The target was a universal stress protein from Cytophagales, possibly a single domain of the full protein.

Target sequence: MNTHKTILVPTDFCVPSLNILRLALEEITEPRVNVVLLHCHTLDDSITERLFYSPARIIQDLMTDDFDEALSILRNRFENQIGELQIKLFHGHVQSVFDTLLDTLKIDAIYFSKSYRQHLSKRAFSATPYIVNGVIPYYELDLARRETSFERIKLENLFLN

The starting binder was a 63-residue helical miniprotein: MSEKHWKVYRALFEEALKSPDPEIAFGKVHDFLVHLYAMGVISKEEFMRLLREADEEIRRKQQ

In silico complex, binder last:
């Protein structure tokens, strides 16, 4: 049985969203946690798409080289604090399904930021309504309060917001 | 758990049977089945069977 606390952080697959995870890891006191990065995605109405459902393929289509590289650097920087890290999808617009998903994933806490302006693609939607209406404790991080000059070009910019 | 998941599934299914818009309501059932499969709660075989059963109910309600 995995006894480490599991935290959930929403992502839009853009590099700046990983600052939410970085700040969460800097705030938590547990020596090691498991991480779930959650992306909310709307499936096509086609039953054929559901019969051939592949979360790995959907995640691959959303992944960019910049996001993958930034995530790798973050995992290396917090190597001792991150146990398992998984990327998961939420489909549907039903609160009870969201609650059941997080319960099954054994999520203990959620870290998100209301100041982060998500870049939502055509099939993406915000997790925020489901987080705030859910039953899992959540903690809001303030990325806007982390002042610095920044450019989103290299992974150094991950920590500048 | 298994019983907890089936309780949510049954509730979604019963809600969909009563819905005036069965395609939308059963779409929610389909999305939940996707989650149960993706999390390993149900097998691929169970997933496909339950998905088809829900789809058949849509067809029956549209008569």

The site on the target ran from Leu43, Ile47, Arg50, Leu51 and Tyr53, across a loop bearing His91, Gly92 and Val94, to a helix presenting Val97, Thr100, Leu101, Asp103 and Thr104. The binder laid its second helix across this surface, flanked by its first and third. All structures and binding effects described here were computed, not measured. Each design was built on the best one so far, called the template, and compared with it.

Introduced into the starting template, Pro20Asp produced no net change in predicted binding. This binder loop position made no steady contact with the target as either residue, which probably explains the indifference, although binder Leu51 lost its contact with target Ile47.

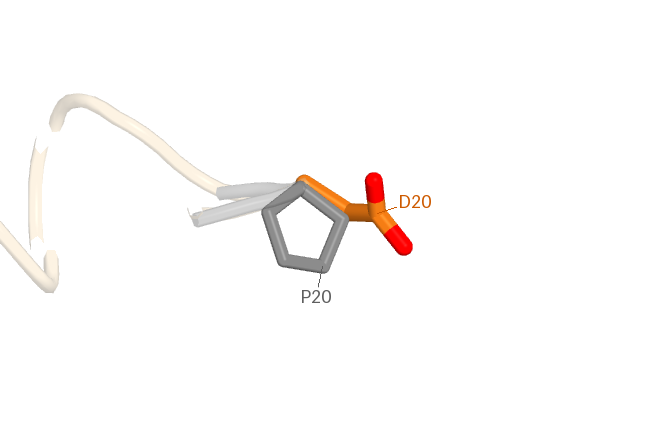
Pro20Asp, with no target residue near enough to draw; close-ups show the old side chain in gray, the new one in orange and target residues in blue. Throughout, dashed lines are the polar contacts of just the one model drawn; the text follows the consensus of the predictions, so the two can differ.

For Val34Ile, the predicted affinity fell far below the template's. In the second helix, valine had packed against target Leu43, Arg50 and Tyr53, whereas isoleucine reached only Tyr53, and binder Asp55 also lost target Ile47. A larger side chain making fewer contacts suggests that there was little room for the extra carbon.

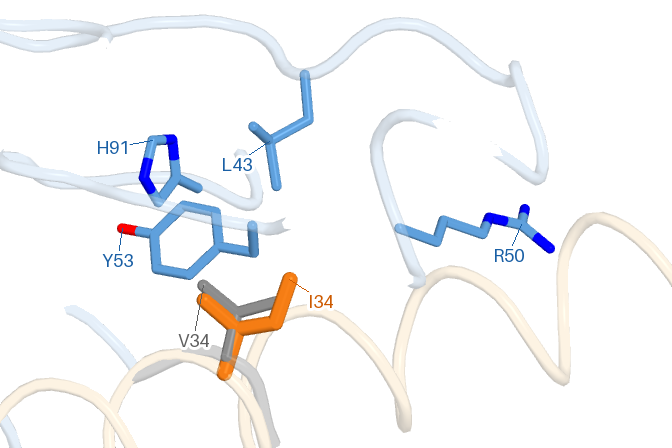
Val34Ile with target Leu43, Arg50, Tyr53 and His91.

Our calculations indicated that Val8Phe/Met39Arg/Asp55His strongly disfavored complex formation. In the template, Val8 of the first helix grazed target Ser96 and Thr100, Met39 of the second lay against Leu101 and Thr104, and Asp55 of the third met Ile47. The variant could not be placed reliably on the target. A charged arginine beside a leucine is a plausible liability, but no substitution could be blamed individually.

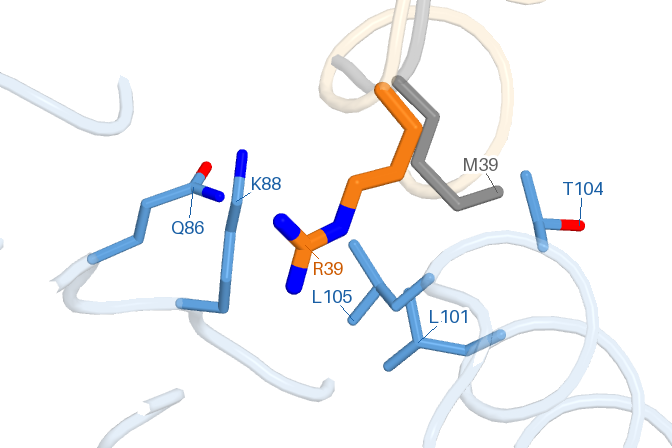
Met39Arg, with the variant laid onto the template's pose, near target Gln86, Lys88, Leu101, Thr104 and Leu105.

According to the prediction, the Phe32Val variant bound far worse than the template. The ring had extended from the second helix to cover target Val97 and Thr100, and without it no convincing binding arrangement emerged. Valine was probably too short to fill that space, and it is also less favorable in a helix.

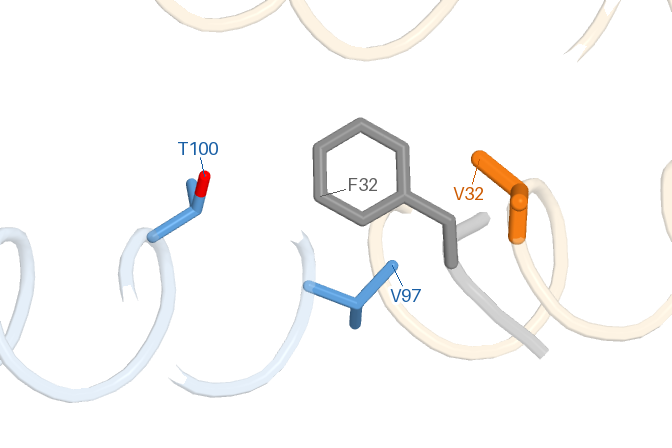
Phe32Val with target Val97 and Thr100.

His30Tyr left the modelled hold on the target about as it was. Histidine, in the second helix, rested against target Arg50; tyrosine did the same and also reached Ile47. The added contact brought no evident benefit, so the template kept histidine.

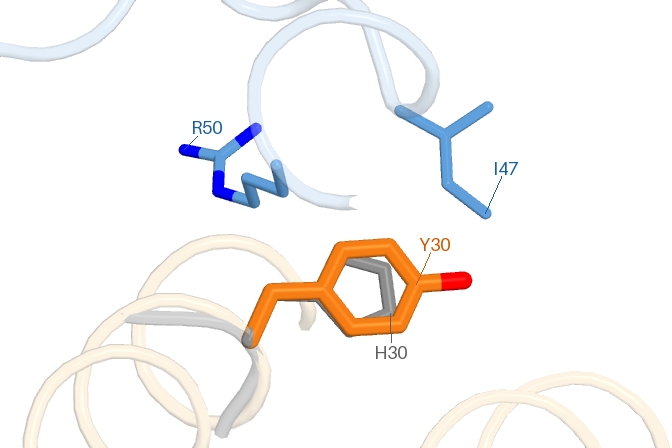
His30Tyr with target Ile47 and Arg50.

Asp31Glu was expected to leave the binder attached less tightly. From the second helix, aspartate had formed a salt bridge with target Arg50 and packed against His91 and Gly92. Glutamate kept only Gly92, while hydrogen-bonding to His93 and its backbone. Binder His35 and Tyr37 gained contacts, but Val34 lost target Arg50. The longer side chain apparently carried the same charge to a less useful place.

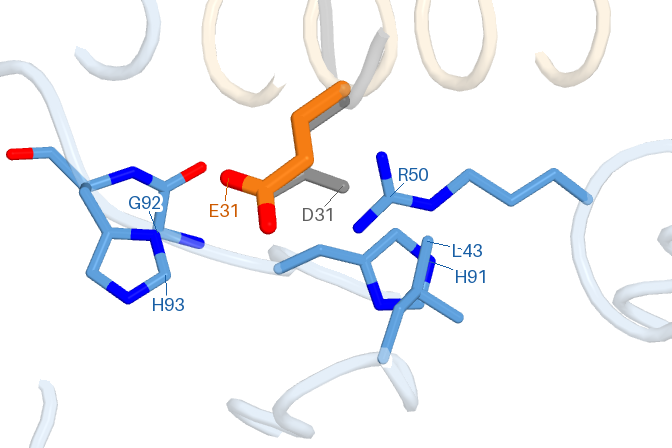
Asp31Glu with target Leu43, Arg50, His91, Gly92 and His93.

Placed in the template, Lys4His/Met39Trp/Asp55Tyr produced a large loss in predicted binding. In the first helix, His4 gave up lysine's salt bridge to target Asp103, and in the third, Tyr55 had no steady partner. Trp39 reached widely, touching target Leu38, Lys88, Leu89, Leu101, Leu102 and Leu105 and hydrogen-bonding to the Leu89 backbone. However, the binder shifted, pulling its Lys28 off target Val94 and its Asp31 off His91 and Gly92. Tryptophan may have displaced the helix, though its effect was not isolated.

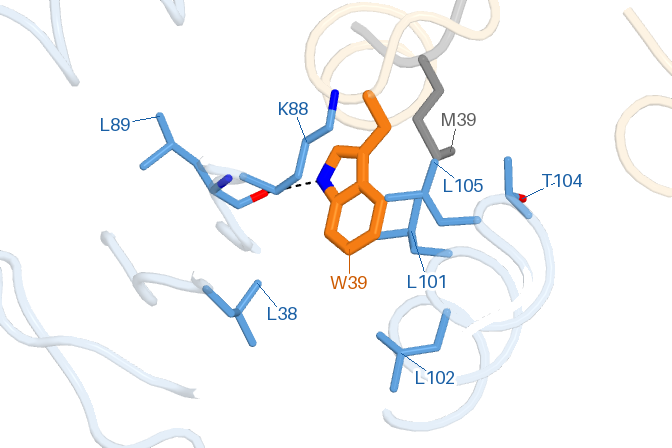
Met39Trp with target Leu38, Lys88, Leu89, Leu101, Leu102, Thr104 and Leu105.

With Met39Leu, the computed affinity improved on the template's. Leucine preserved methionine's contacts with target Leu101 and Thr104 and added Leu105. A compact, branched hydrocarbon seems to have suited this leucine-rich patch better than a flexible chain. This design became the template.

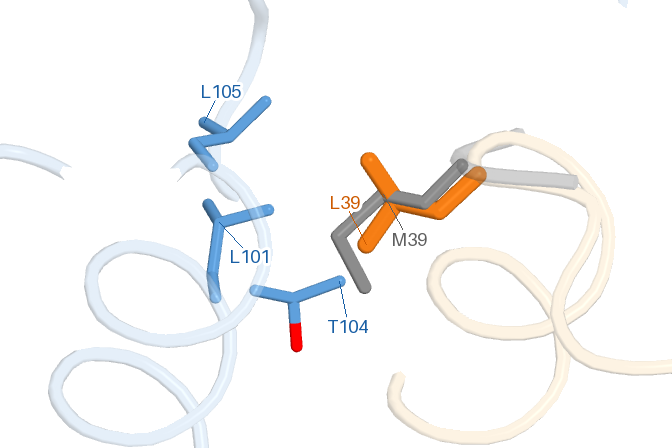
Met39Leu with target Leu101, Thr104 and Leu105.

The calculations indicated that His30Met favored complex formation. Both residues packed against target Arg50 alone, so the contacts did not explain the gain. Methionine may have followed the aliphatic part of the arginine more closely than the rings of histidine or tyrosine could. Met30 joined Leu39 in the template.

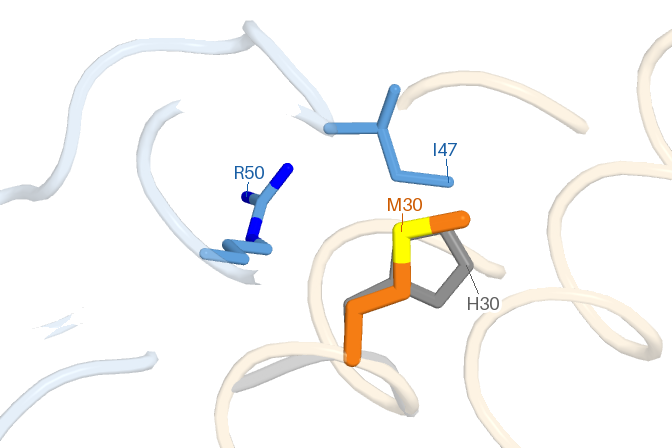
His30Met with target Ile47 and Arg50.

The Arg52Leu variant was predicted to bind much like the template. In the third helix, arginine had no steady target contact, and leucine merely brushed target Ile47. A hydrophobic group at this fringe probably buried too little surface to matter, and it was not kept.

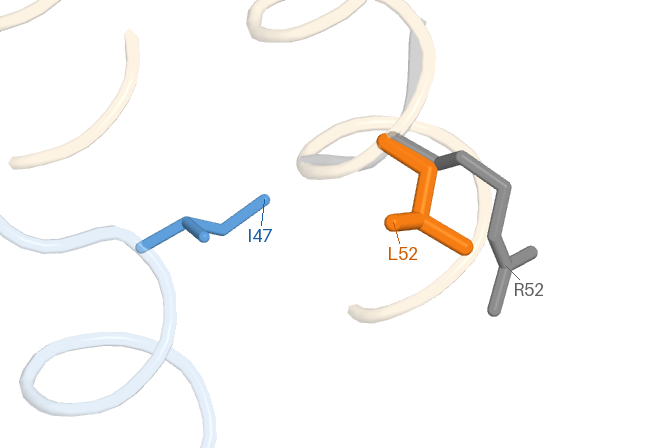
Arg52Leu with target Ile47.

Asp31His loosened the predicted hold on the target. Histidine touched target Leu43 but surrendered the Arg50 salt bridge and the packing on His91 and Gly92. Binder Met30, His35 and Tyr37 picked up contacts, while Val34 and Asp55 each lost one. Both replacements of Asp31 had thus broken the same ion pair, suggesting that charge and length mattered together.

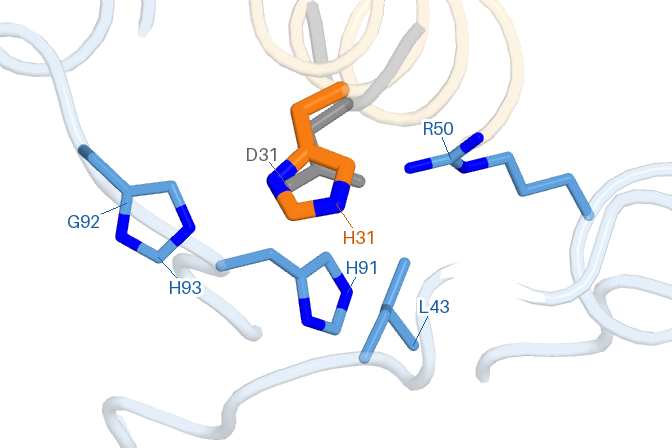
Asp31His with target Leu43, Arg50, His91, Gly92 and His93.

Phe47Pro/Met48Phe/Leu51Met was expected to leave the binder far less tightly bound. In the third helix, Pro47 lost phenylalanine's contact with target Arg50. Phe48 packed on target Leu51, which methionine had only grazed, and Met51 retained target Arg50 and Leu51. Proline lacks the backbone hydrogen that a helix needs, making it the likeliest cause, but it was not tested alone.

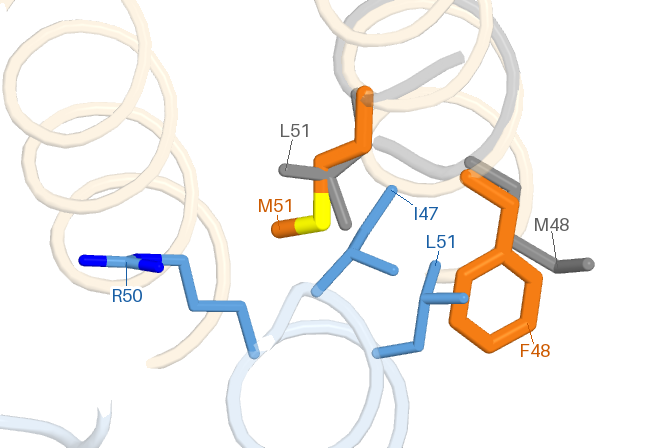
Binder Leu51Met and Met48Phe with target Ile47, Arg50 and Leu51.

In the same template, Asp55Lys produced no appreciable change in computed binding. Both side chains lay against target Ile47. Tolerance of the reversed charge suggests that this contact did not depend on electrostatics, and aspartate stayed.

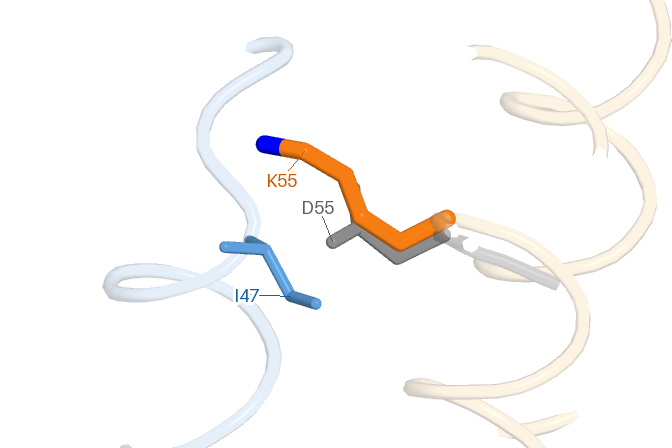
Asp55Lys with target Ile47.

For Ala38Ser, the predicted affinity stayed near the template's. Both small residues packed from the second helix onto target Tyr53. The hydroxyl formed no hydrogen bond with the target, and alanine was retained.

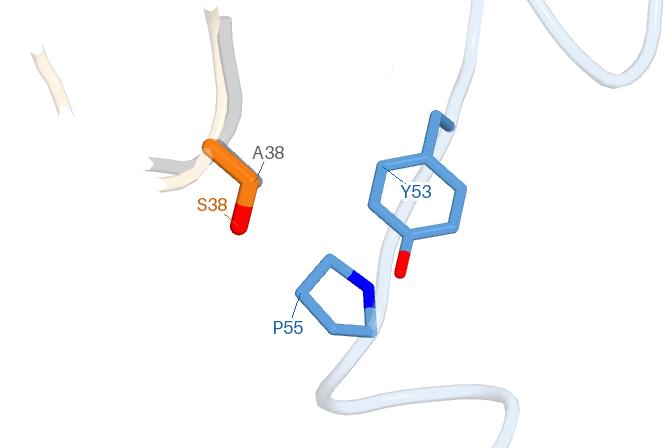
Ala38Ser with target Tyr53 and Pro55.

Our calculations indicated that Lys28Asn/Val34Ala/His35Val favored complex formation. All three lay in the second helix. Asn28 kept lysine's contact with target Val94, while Ala34 kept Tyr53 but released Leu43 and Arg50. Val35 stayed against target His91, trading histidine's Phe90 contact and its hydrogen bond to the His91 backbone for packing on Leu101. Meanwhile, binder Tyr37 and Phe47 gained target Tyr53, and Ala38 gained Pro55.

Smaller side chains may have let the helix settle closer, which would fit the earlier result with isoleucine at position 34. The credit could not be divided, and all three substitutions entered the template.

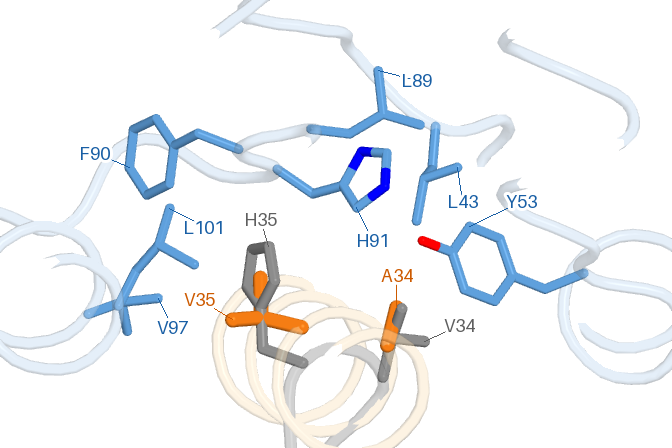
His35Val and Val34Ala with target Leu43, Tyr53, Leu89, Phe90, His91, Val97 and Leu101.

According to the prediction, Ala38Ser on this new template bound about as well as its parent. Position 38 now touched both target Tyr53 and Pro55, and serine preserved both contacts. Again the hydroxyl seemed to be accommodated without contributing, so alanine remained.

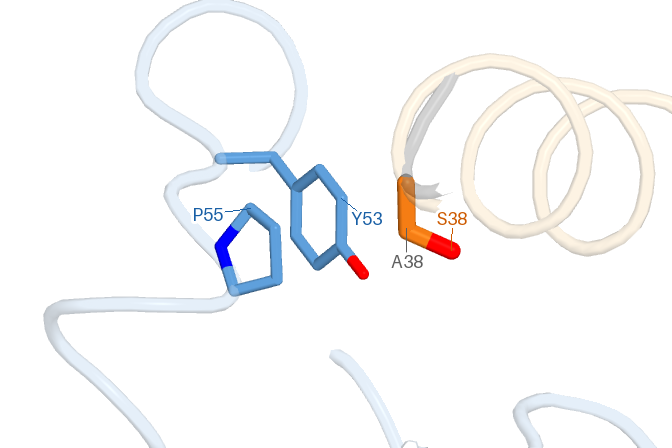
Ala38Ser in the updated template, with target Tyr53 and Pro55.

The best design overall was Lys28Asn/His30Met/Val34Ala/His35Val/Met39Leu. It was predicted to bind far better than the starting binder, with a confidently modelled interface.

Final sequence: MSEKHWKVYRALFEEALKSPDPEIAFGNVMDFLAVLYALGVISKEEFMRLLREADEEIRRKQQ

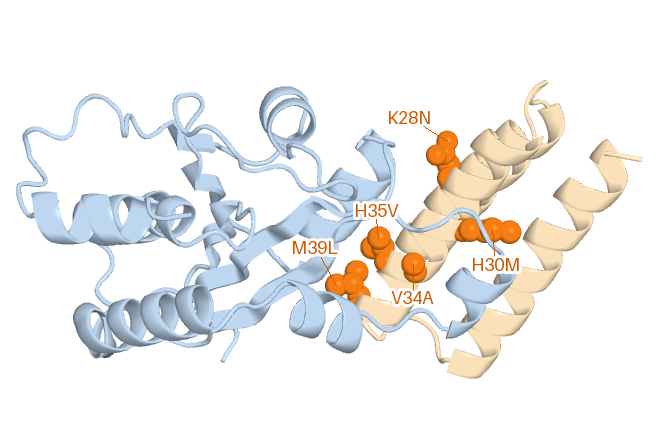
The final complex, with the target in pale blue, the binder in pale orange and the side chains that differ from the start as orange spheres.

For this target, the predictions favored an interface carried by the binder's second helix. They favored a short acidic residue at position 31 to pair with target Arg50, methionine at 30 alongside that arginine, a large aromatic at 32 over Val97 and Thr100, and leucine at 39 against Leu101, Thor104 and Leu105. Small residues at 34 and 38 suited the surface around target Tyr53, with Ala34 supported only in combination with Asn28 and Val35. On the flanks, the best design retained Lys4 and His5 for polar bonds to target Asp103 and Thr104, and hydrophobic residues at 47, 48 and 51 against target Tyr53, Leu51 and Arg50.

The predictions argued against enlarging position 34, shrinking Phe32 or disturbing the Asp31 salt bridge. Less certainly, since they appeared only in combinations, they disfavored arginine or tryptophan at 39 and proline in the third helix. The single substitutions tried at 20, 52 and 55 made little difference. Additional contacts were no guarantee of better predicted binding, which seemed to depend more on side chains sized to the space available.